Student: The target is tetratricopeptide repeat protein 12 from Ditrysia: MDKNAWMASVERDAAERAHDKRVRRERAQTLKTRAAKAFRRGDYSGALSCYNKALEQIKDDPTVYCDRALTNVKLKDYQKVFPDCETALRLNEKSYKARIYKAKAHKELEEIDKYEESRKELEEIFPQHKELTDYFLNKKEESEEEN
The starting nanobody, numbered sequentially, is: QVQLVESGGGLVQAGGSLRLSCAASGRTSSISRVGWFRQAQGKEREFVATIILPVGSTYYTNSVKGRFTISRDDATNTVYLQMNSLKPEDTAIYYCAASTIYEKLLGEYENDYAYWGQGTQVTVSS

Predicted structure:
């Protein structure tokens, strides 16, 4: 294969990967939208299923890990919150959602030392959100009130 | 159902000001968050600002901090976006959006919002 034919093959392969990535992102977006709708109607198991399928399509979107973490908070499956929050933080170390959902899970599991450490980090990194942090972490989860 | 109607868009010279309004009707008591997004021609729709109604907290994208202010009037179920020191780069269709789910927190992503207005054009001339 001469140099020009080799370069054309490399460019064609790159275009195919870009197309495939674009298709996977579109499928993931559809699933994210379906999951958000299920979440809004209180169908957290349905939302979880859709987020799982979305993450089969793409692995680099920290927002989906945060959304799945919150879905597991609503399902009271707090141990499953941590892997998603850790992945979200690896993808975006400044994620407010990942840090606060992790703190919520520690609180609900009665892991008081880790909860207080997480609160301290939230206040240090996001002092501008202190009122929202306090509102979210102090609000009782057993309320059936619609948002 | 919640319905949202934006108003207050228009043509303004660079350095000028506009105030956008987002009037909500329907089941407005369930709204926990209102956000503003914008879409410039040929670009993806992007987050601008949000207000979290239970606490009154606000959050802004970096490019508008210090220039834009989001506020609310609970008596009229209206949220405002005051836009000062406008730049040509602020030219876009501005959309308001509402969510009933407070647990989505800052609300900087489109999927955080269930209800959307039709948009209002803001054009900033040089």
């Amino acid at each position: 294969m001469d140099k020009n034919a080799w370069m054309a093959s490399v460019e064609r392969d790159a275009a195919e990967r870009a197309h495939d990535k674009r298709v996977r992102r579109e499928r993931a977006q559809t699933l994210k939208t379906r999951a958000a709708k299920a979440f809004r109607r209180g169908d957290y198991s349905g939302a979880l299923s859709c987020y799982n399928k979305a993450l089969e399509q793409i692995k680099d979107d920290p927002t989906v890990y945060c959304d799945r973490a919150l879905t597991n908070v609503k399902l009271k499956d707090y141990q499953k919150v941590f892997p998603d929050c850790e992945t979200a933080l690896r993808l975006n170390e400044k994620s407010y959602k990942a840090r606060i959902y992790k703190a919520k899970a520690h609180k609900e599991l009665e892991e008081i030392d880790k909860y207080e450490e997480s609160r301290k980090e939230l206040e240090e990194i996001f002092p501008q959100h202190k009122e929202l942090t306090d509102y979210f972490l102090n609000k009782k989860e057993e309320s059936e009130e619609e948002n | 159902q919640v319905q949202l109607v934006e108003s207050g868009g228009g043509l303004v010279q660079a350095g000028g000001s506009l105030r956008l309004s987002c009037a909500a009707s329907g089941r407005t008591s369930s709204i926990s968050r209102v956000g503003w997004f914008r879409q410039a021609q040929g670009k993806e729709r992007e987050f601008v600002a949000t207000i979290i109604l239970p606490v009154g907290s606000t959050y802004y994208t970096n490019s508008v901090k210090g220039r834009f202010t989001i506020s609310r009037d609970d008596a009229t179920n209206t949220v405002y976006l005051q836009m000062n020191s406008l730049k040509p780069e602020d030219t876009a269709i501005y959309y308001c959006a509402a969510s009933t789910i407070y647990e989505k927190l800052l609300g900087e992503y489109e999927n955080d919002y269930a209800y959307w207005g039709q948009g209002t054009q803001v054009t900033v001339s040089s």

Tutor: All structures and binding outcomes here are computer predictions, not measurements.

Student: The first candidate has Y102W and L105V. Binder Y102 touches target Y135, F136 and K139; binder L105 touches target Y96, K97, Y101, L132 and F136. Is it a poorer binder?

Tutor: No, it is predicted to be equivalent, so the start remains the baseline. Tryptophan keeps tyrosine's partners, while valine trades target Y101 and L132 for I100. Preserving aromatic and aliphatic character probably suffices.

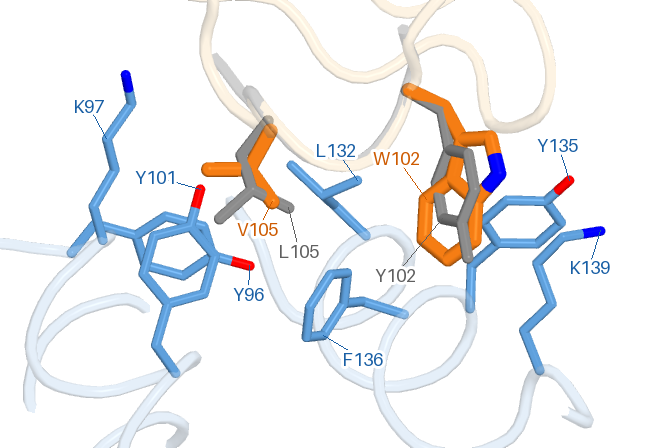
Y102W and L105V near target Y96, Y135 and F136, with old side chains gray, new ones orange and target residues blue. Here and below, any dashes link polar atoms that lie close in one sampled model; a bond that most other predictions lack is treated as absent in the text.

Student: Binder V55 touches target L132 and Y135. Binder E103 meets target L70 and F136, salt-bridges K74 and makes a backbone hydrogen bond with Y101. What's the verdict on V55P with E103H?

Tutor: Unfavourable, with far weaker predicted binding. No reliable pose emerges, so blaming the lost charge or proline's rigidity is guesswork.

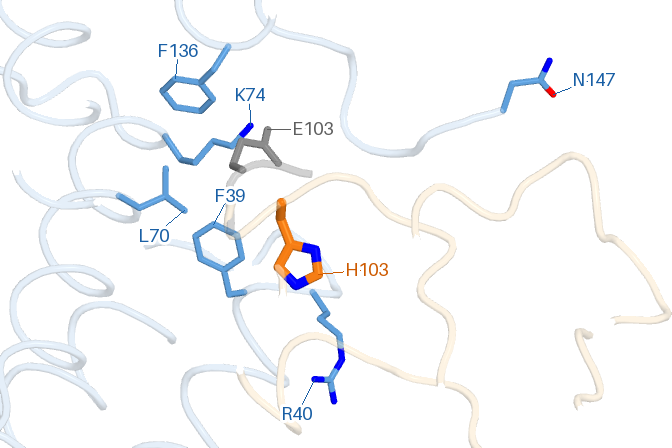
E103H near target L70, K74 and F136.

Student: Binder I52 rests against target L132. Would I52T hurt, together with E103D, which shortens the acid facing target K74?

Tutor: Yes, it's predicted to hurt greatly. Aspartate keeps glutamate's contacts and adds a salt bridge to target K139, but threonine only grazes target L132, and binder Y102 loses target F136. Lost packing may outweigh the extra bridge.

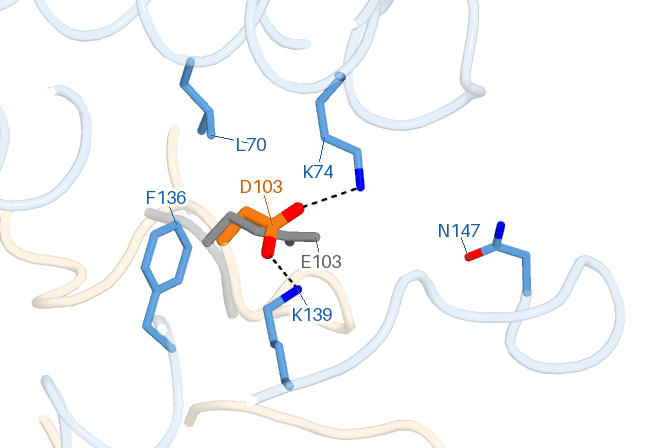
E103D near target K74 and K139.

Student: Is the binder improved by V55I and Y102M, where both old residues lean on target Y135?

Tutor: It appears so in the predictions, and this becomes the baseline. Isoleucine adds target E131, which also gains a hydrogen bond from binder S57; methionine keeps only target Y135. The larger aliphatic group at 55 may help, though neither change is isolated.

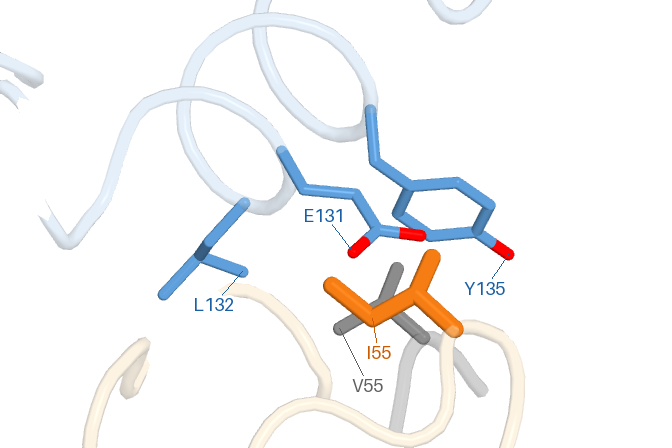
V55I near target E131, L132 and Y135.

Student: Binder I55 lies against target E131, L132 and Y135, and binder L105 against target Y96, K97, I100, Y101 and F136. In which direction do I55W and L105T push binding?

Tutor: Sharply downward, as modelled. Tryptophan keeps the same partners, but threonine retains only target Y96 and Y101. A small polar group probably suits this largely hydrophobic pocket poorly.

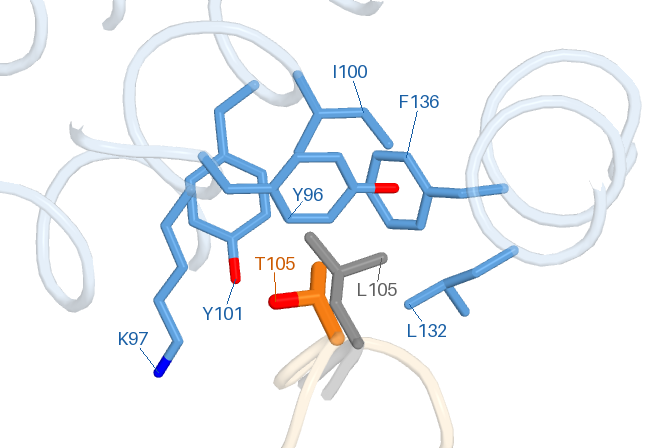
L105T near target Y96, I100, Y101 and F136.

Student: In CDR3, binder I101 touches target F39 and R40, binder Y109 target T63 and K97, and binder N111 target A36 and R40. Is the I101T, Y109F, N111S candidate a poorer binder?

Tutor: Yes, predicted to be far poorer. Threonine makes no lasting contact, phenylalanine keeps only target T63, and serine hardly reaches its partners. Trimming all three probably loosens the loop's hold.

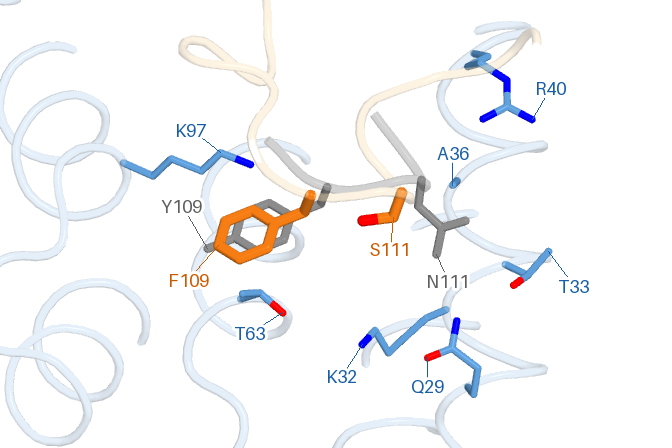
N111S and Y109F near target A36, R40, T63 and K97.

Student: Binder L106 contacts target Y96, H129 and L132, while binder Y113 grazes target R40. What's the verdict on L106I with Y113F?

Tutor: Unfavourable, with weaker computed binding. Phenylalanine still grazes target R40, but isoleucine keeps only target H129. Branching nearer the backbone may spoil the fit.

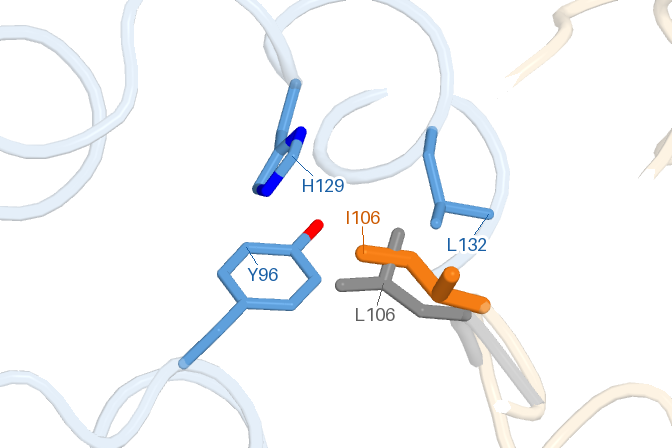
L106I near target Y96, H129 and L132.

Student: Binder Y59, in CDR2, shares target H129 with binder L106. Would Y59Q and L106R hurt?

Tutor: Yes, they're expected to hurt badly. There is no trustworthy pose to explain it, though arginine may be a poor substitute on leucine's hydrophobic patch.

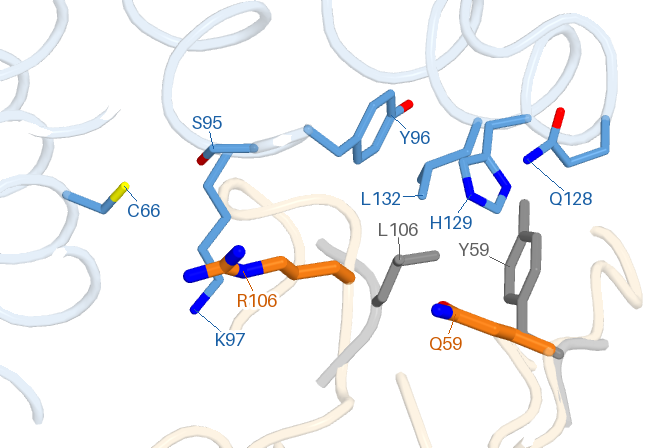
L106R and Y59Q, laid onto the earlier design's pose, near target Y96, H129 and L132.

Student: Binder K104 touches target F39 and L70 and salt-bridges D67; binder Y109 touches target T63 and K97. Is the binder improved by K104Y and Y109E?

Tutor: It appears so: predicted binding improves, making this the baseline. The new tyrosine meets target F39, R40 and L70, while glutamate keeps target T63. Aromatic packing may repay the lost salt bridge, but either change could be responsible.

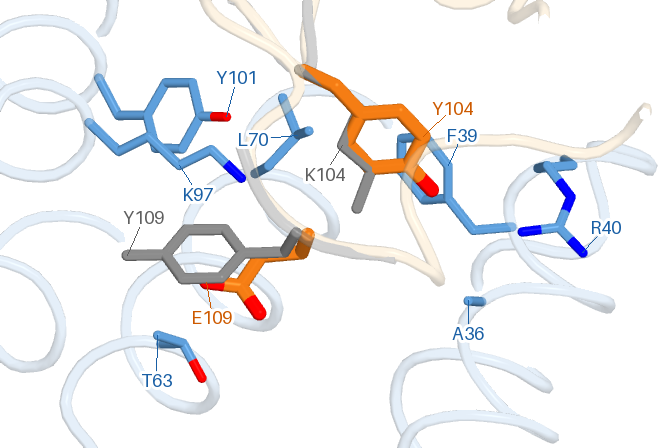
K104Y and Y109E near target F39, R40, T63 and L70.

Student: Binder R27, in CDR1, has no stable contact, and binder L105 occupies its pocket beside target Y96 and F136. In which direction do R27H and L105W push binding?

Tutor: Far downward in the prediction. Histidine stays unengaged. Tryptophan keeps only target K97 and shifts to target F39 and L70, while binder E103 loses target Y101 and F136. The ring seems too big for the pocket.

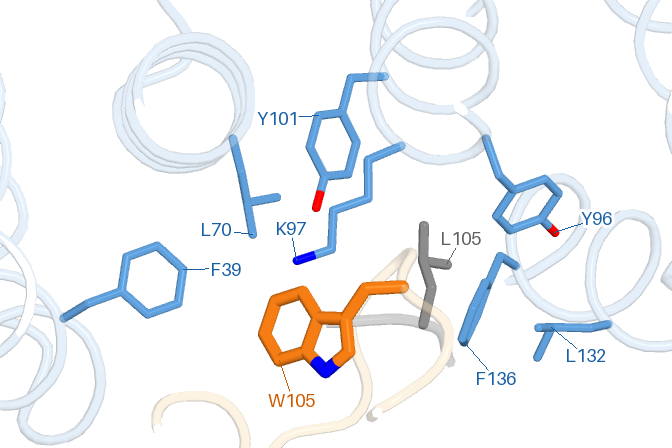
L105W near target F39, L70, Y96 and K97.

Student: Binder D112 salt-bridges target K97, and binder A114 touches target R40. Is the D112W, A114E candidate a poorer binder?

Tutor: Yes, poorer as modelled. Glutamate still touches target R40. Tryptophan exchanges the salt bridge for contact with target F39 and D67, and binder Y104 loses target F39 and L70, suggesting that the rings compete for space.

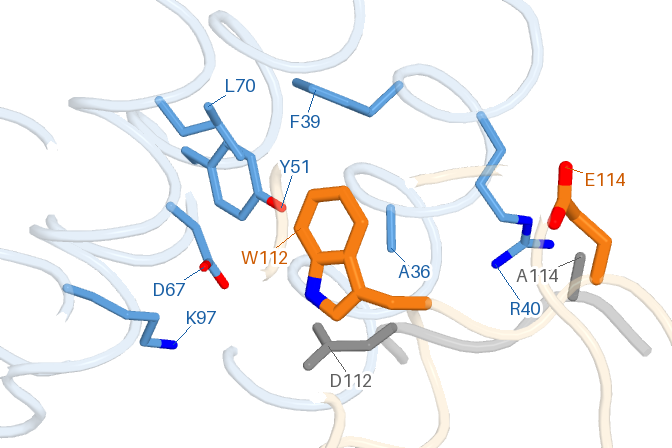
D112W and A114E near target F39, R40, D67 and K97.

Student: Binder S57 hydrogen-bonds to target E131, and binder L106 still covers target Y96, H129 and L132. What's the verdict on S57H with L106N?

Tutor: Unfavourable, with much weaker binding expected. Histidine bonds to the backbone of target Q128 instead, and asparagine merely brushes target K97. Losing leucine's hydrophobic contacts is a plausible cause.

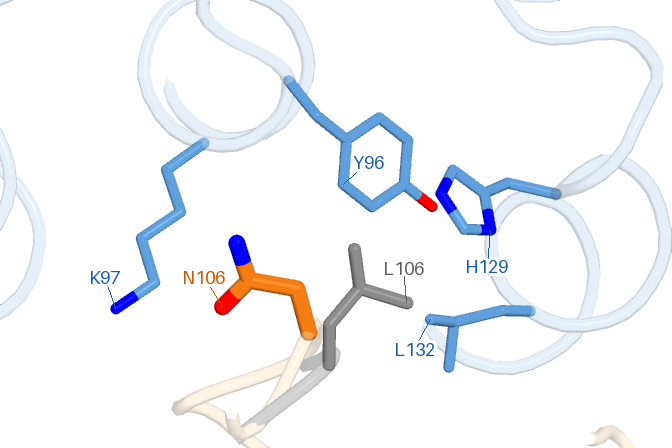
L106N near target Y96, K97, H129 and L132.

Student: Binder R33 and T100 lack persistent target contacts, and binder M102 touches target Y135. Would R33M, T100R and M102Y hurt?

Tutor: No, they're predicted to help, actually, and this becomes the baseline. Binder M33 and R100 remain unengaged, while the restored tyrosine regains target F136 and K139. Its broader packing may contribute, but methionine also featured in an improvement, and the other changes could act indirectly.

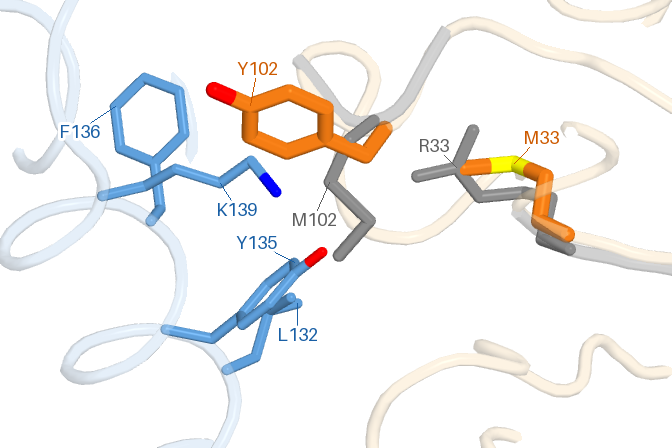
M102Y and R33M, shown with target Y135, F136 and K139.

Student: Binder Y104 touches target F39 and L70, and binder N111 target A36; they make backbone hydrogen bonds with target K97 and R40, respectively. Is the binder improved by Y104D and N111D?

Tutor: It appears not; predicted binding worsens greatly. Binder D111 keeps only its hydrogen bond, D104 scarcely reaches target L70 and Y101, and binder L105 loses target K97 and Y101. A short acid probably cannot replace the ring on this hydrophobic surface.

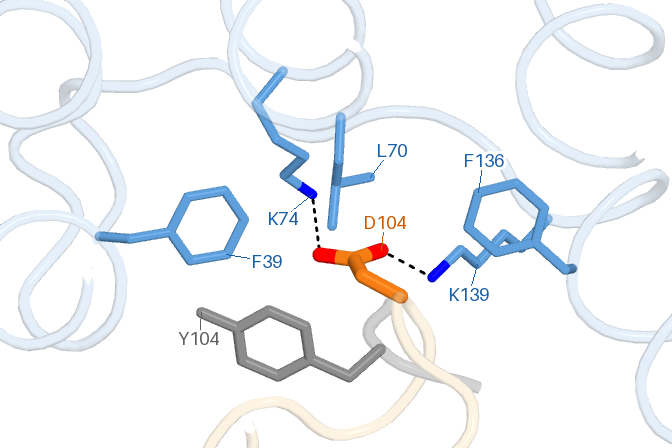
Y104D, with the old binder laid onto the new pose, near target F39, L70 and K74.

Student: In which direction do Y104W and A114L push binding, given the tyrosine on target F39 and L70 and the alanine on target R40?

Tutor: Steeply downward, by prediction. Both keep those partners, though binder 104 loses its backbone hydrogen bond and binder Y59 loses target L132. The contacts hardly explain so large a drop.

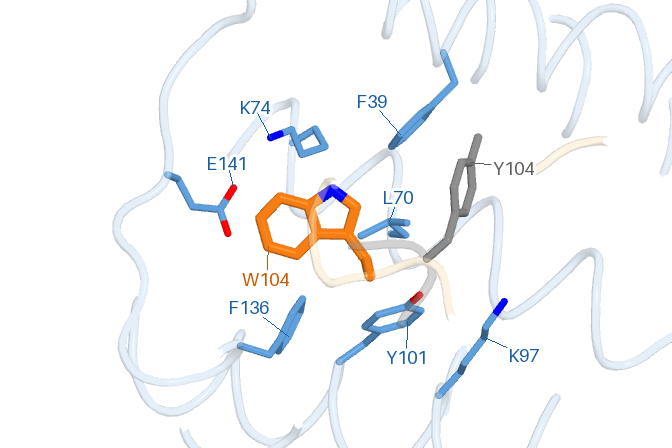
Y104W near target F39, L70 and K97.

Student: Which design is best overall?

Tutor: The baseline carrying R33M, V55I, T100R, K104Y and Y109E, predicted to bind far better than the start: QVQLVESGGGLVQAGGSLRLSCAASGRTSSISMVGWFRQAQGKEREFVATIILPIGSTYYTNSVKGRFTISRDDATNTVYLQMNSLKPEDTAIYYCAASRIYEYLLGEEENDYAYWGQGTQVTVSS

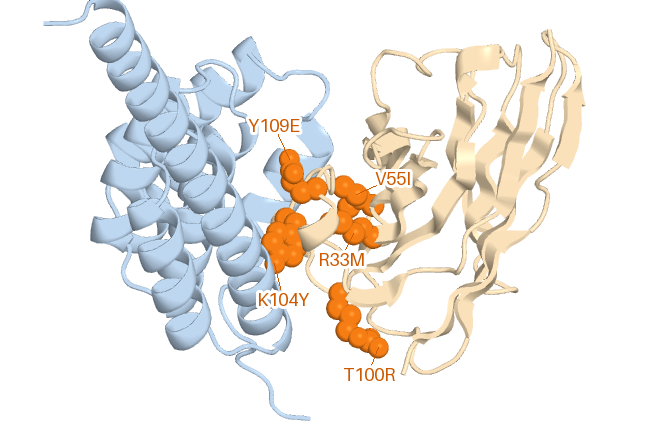
The final complex, target pale blue and binder pale orange, with side chains that differ from the start as orange spheres.

Student: What does this target want from a binder?

Tutor: The predictions favor closely fitted hydrophobic side chains against its helices, mostly from CDR3, though grouped changes make each preference an inference. Binder 105 suits a medium aliphatic residue, leucine or perhaps valine, among target Y96, Y101 and F136. Binder 106 suits leucine, beside target Y96 and H129. Tyrosine fits binder 104, over target F39 and L70, and the more tolerant 102, on target Y135. Binder E103 pairs with target K74, while isoleucines at binder 55 and 101 cover target L132 and F39, respectively.

The predictions also favor retaining binder N111, D112 and the small A114. They disfavor polar replacements at binder 105 or 106, aspartate at 104, and tryptophan at 104, 105 or 112.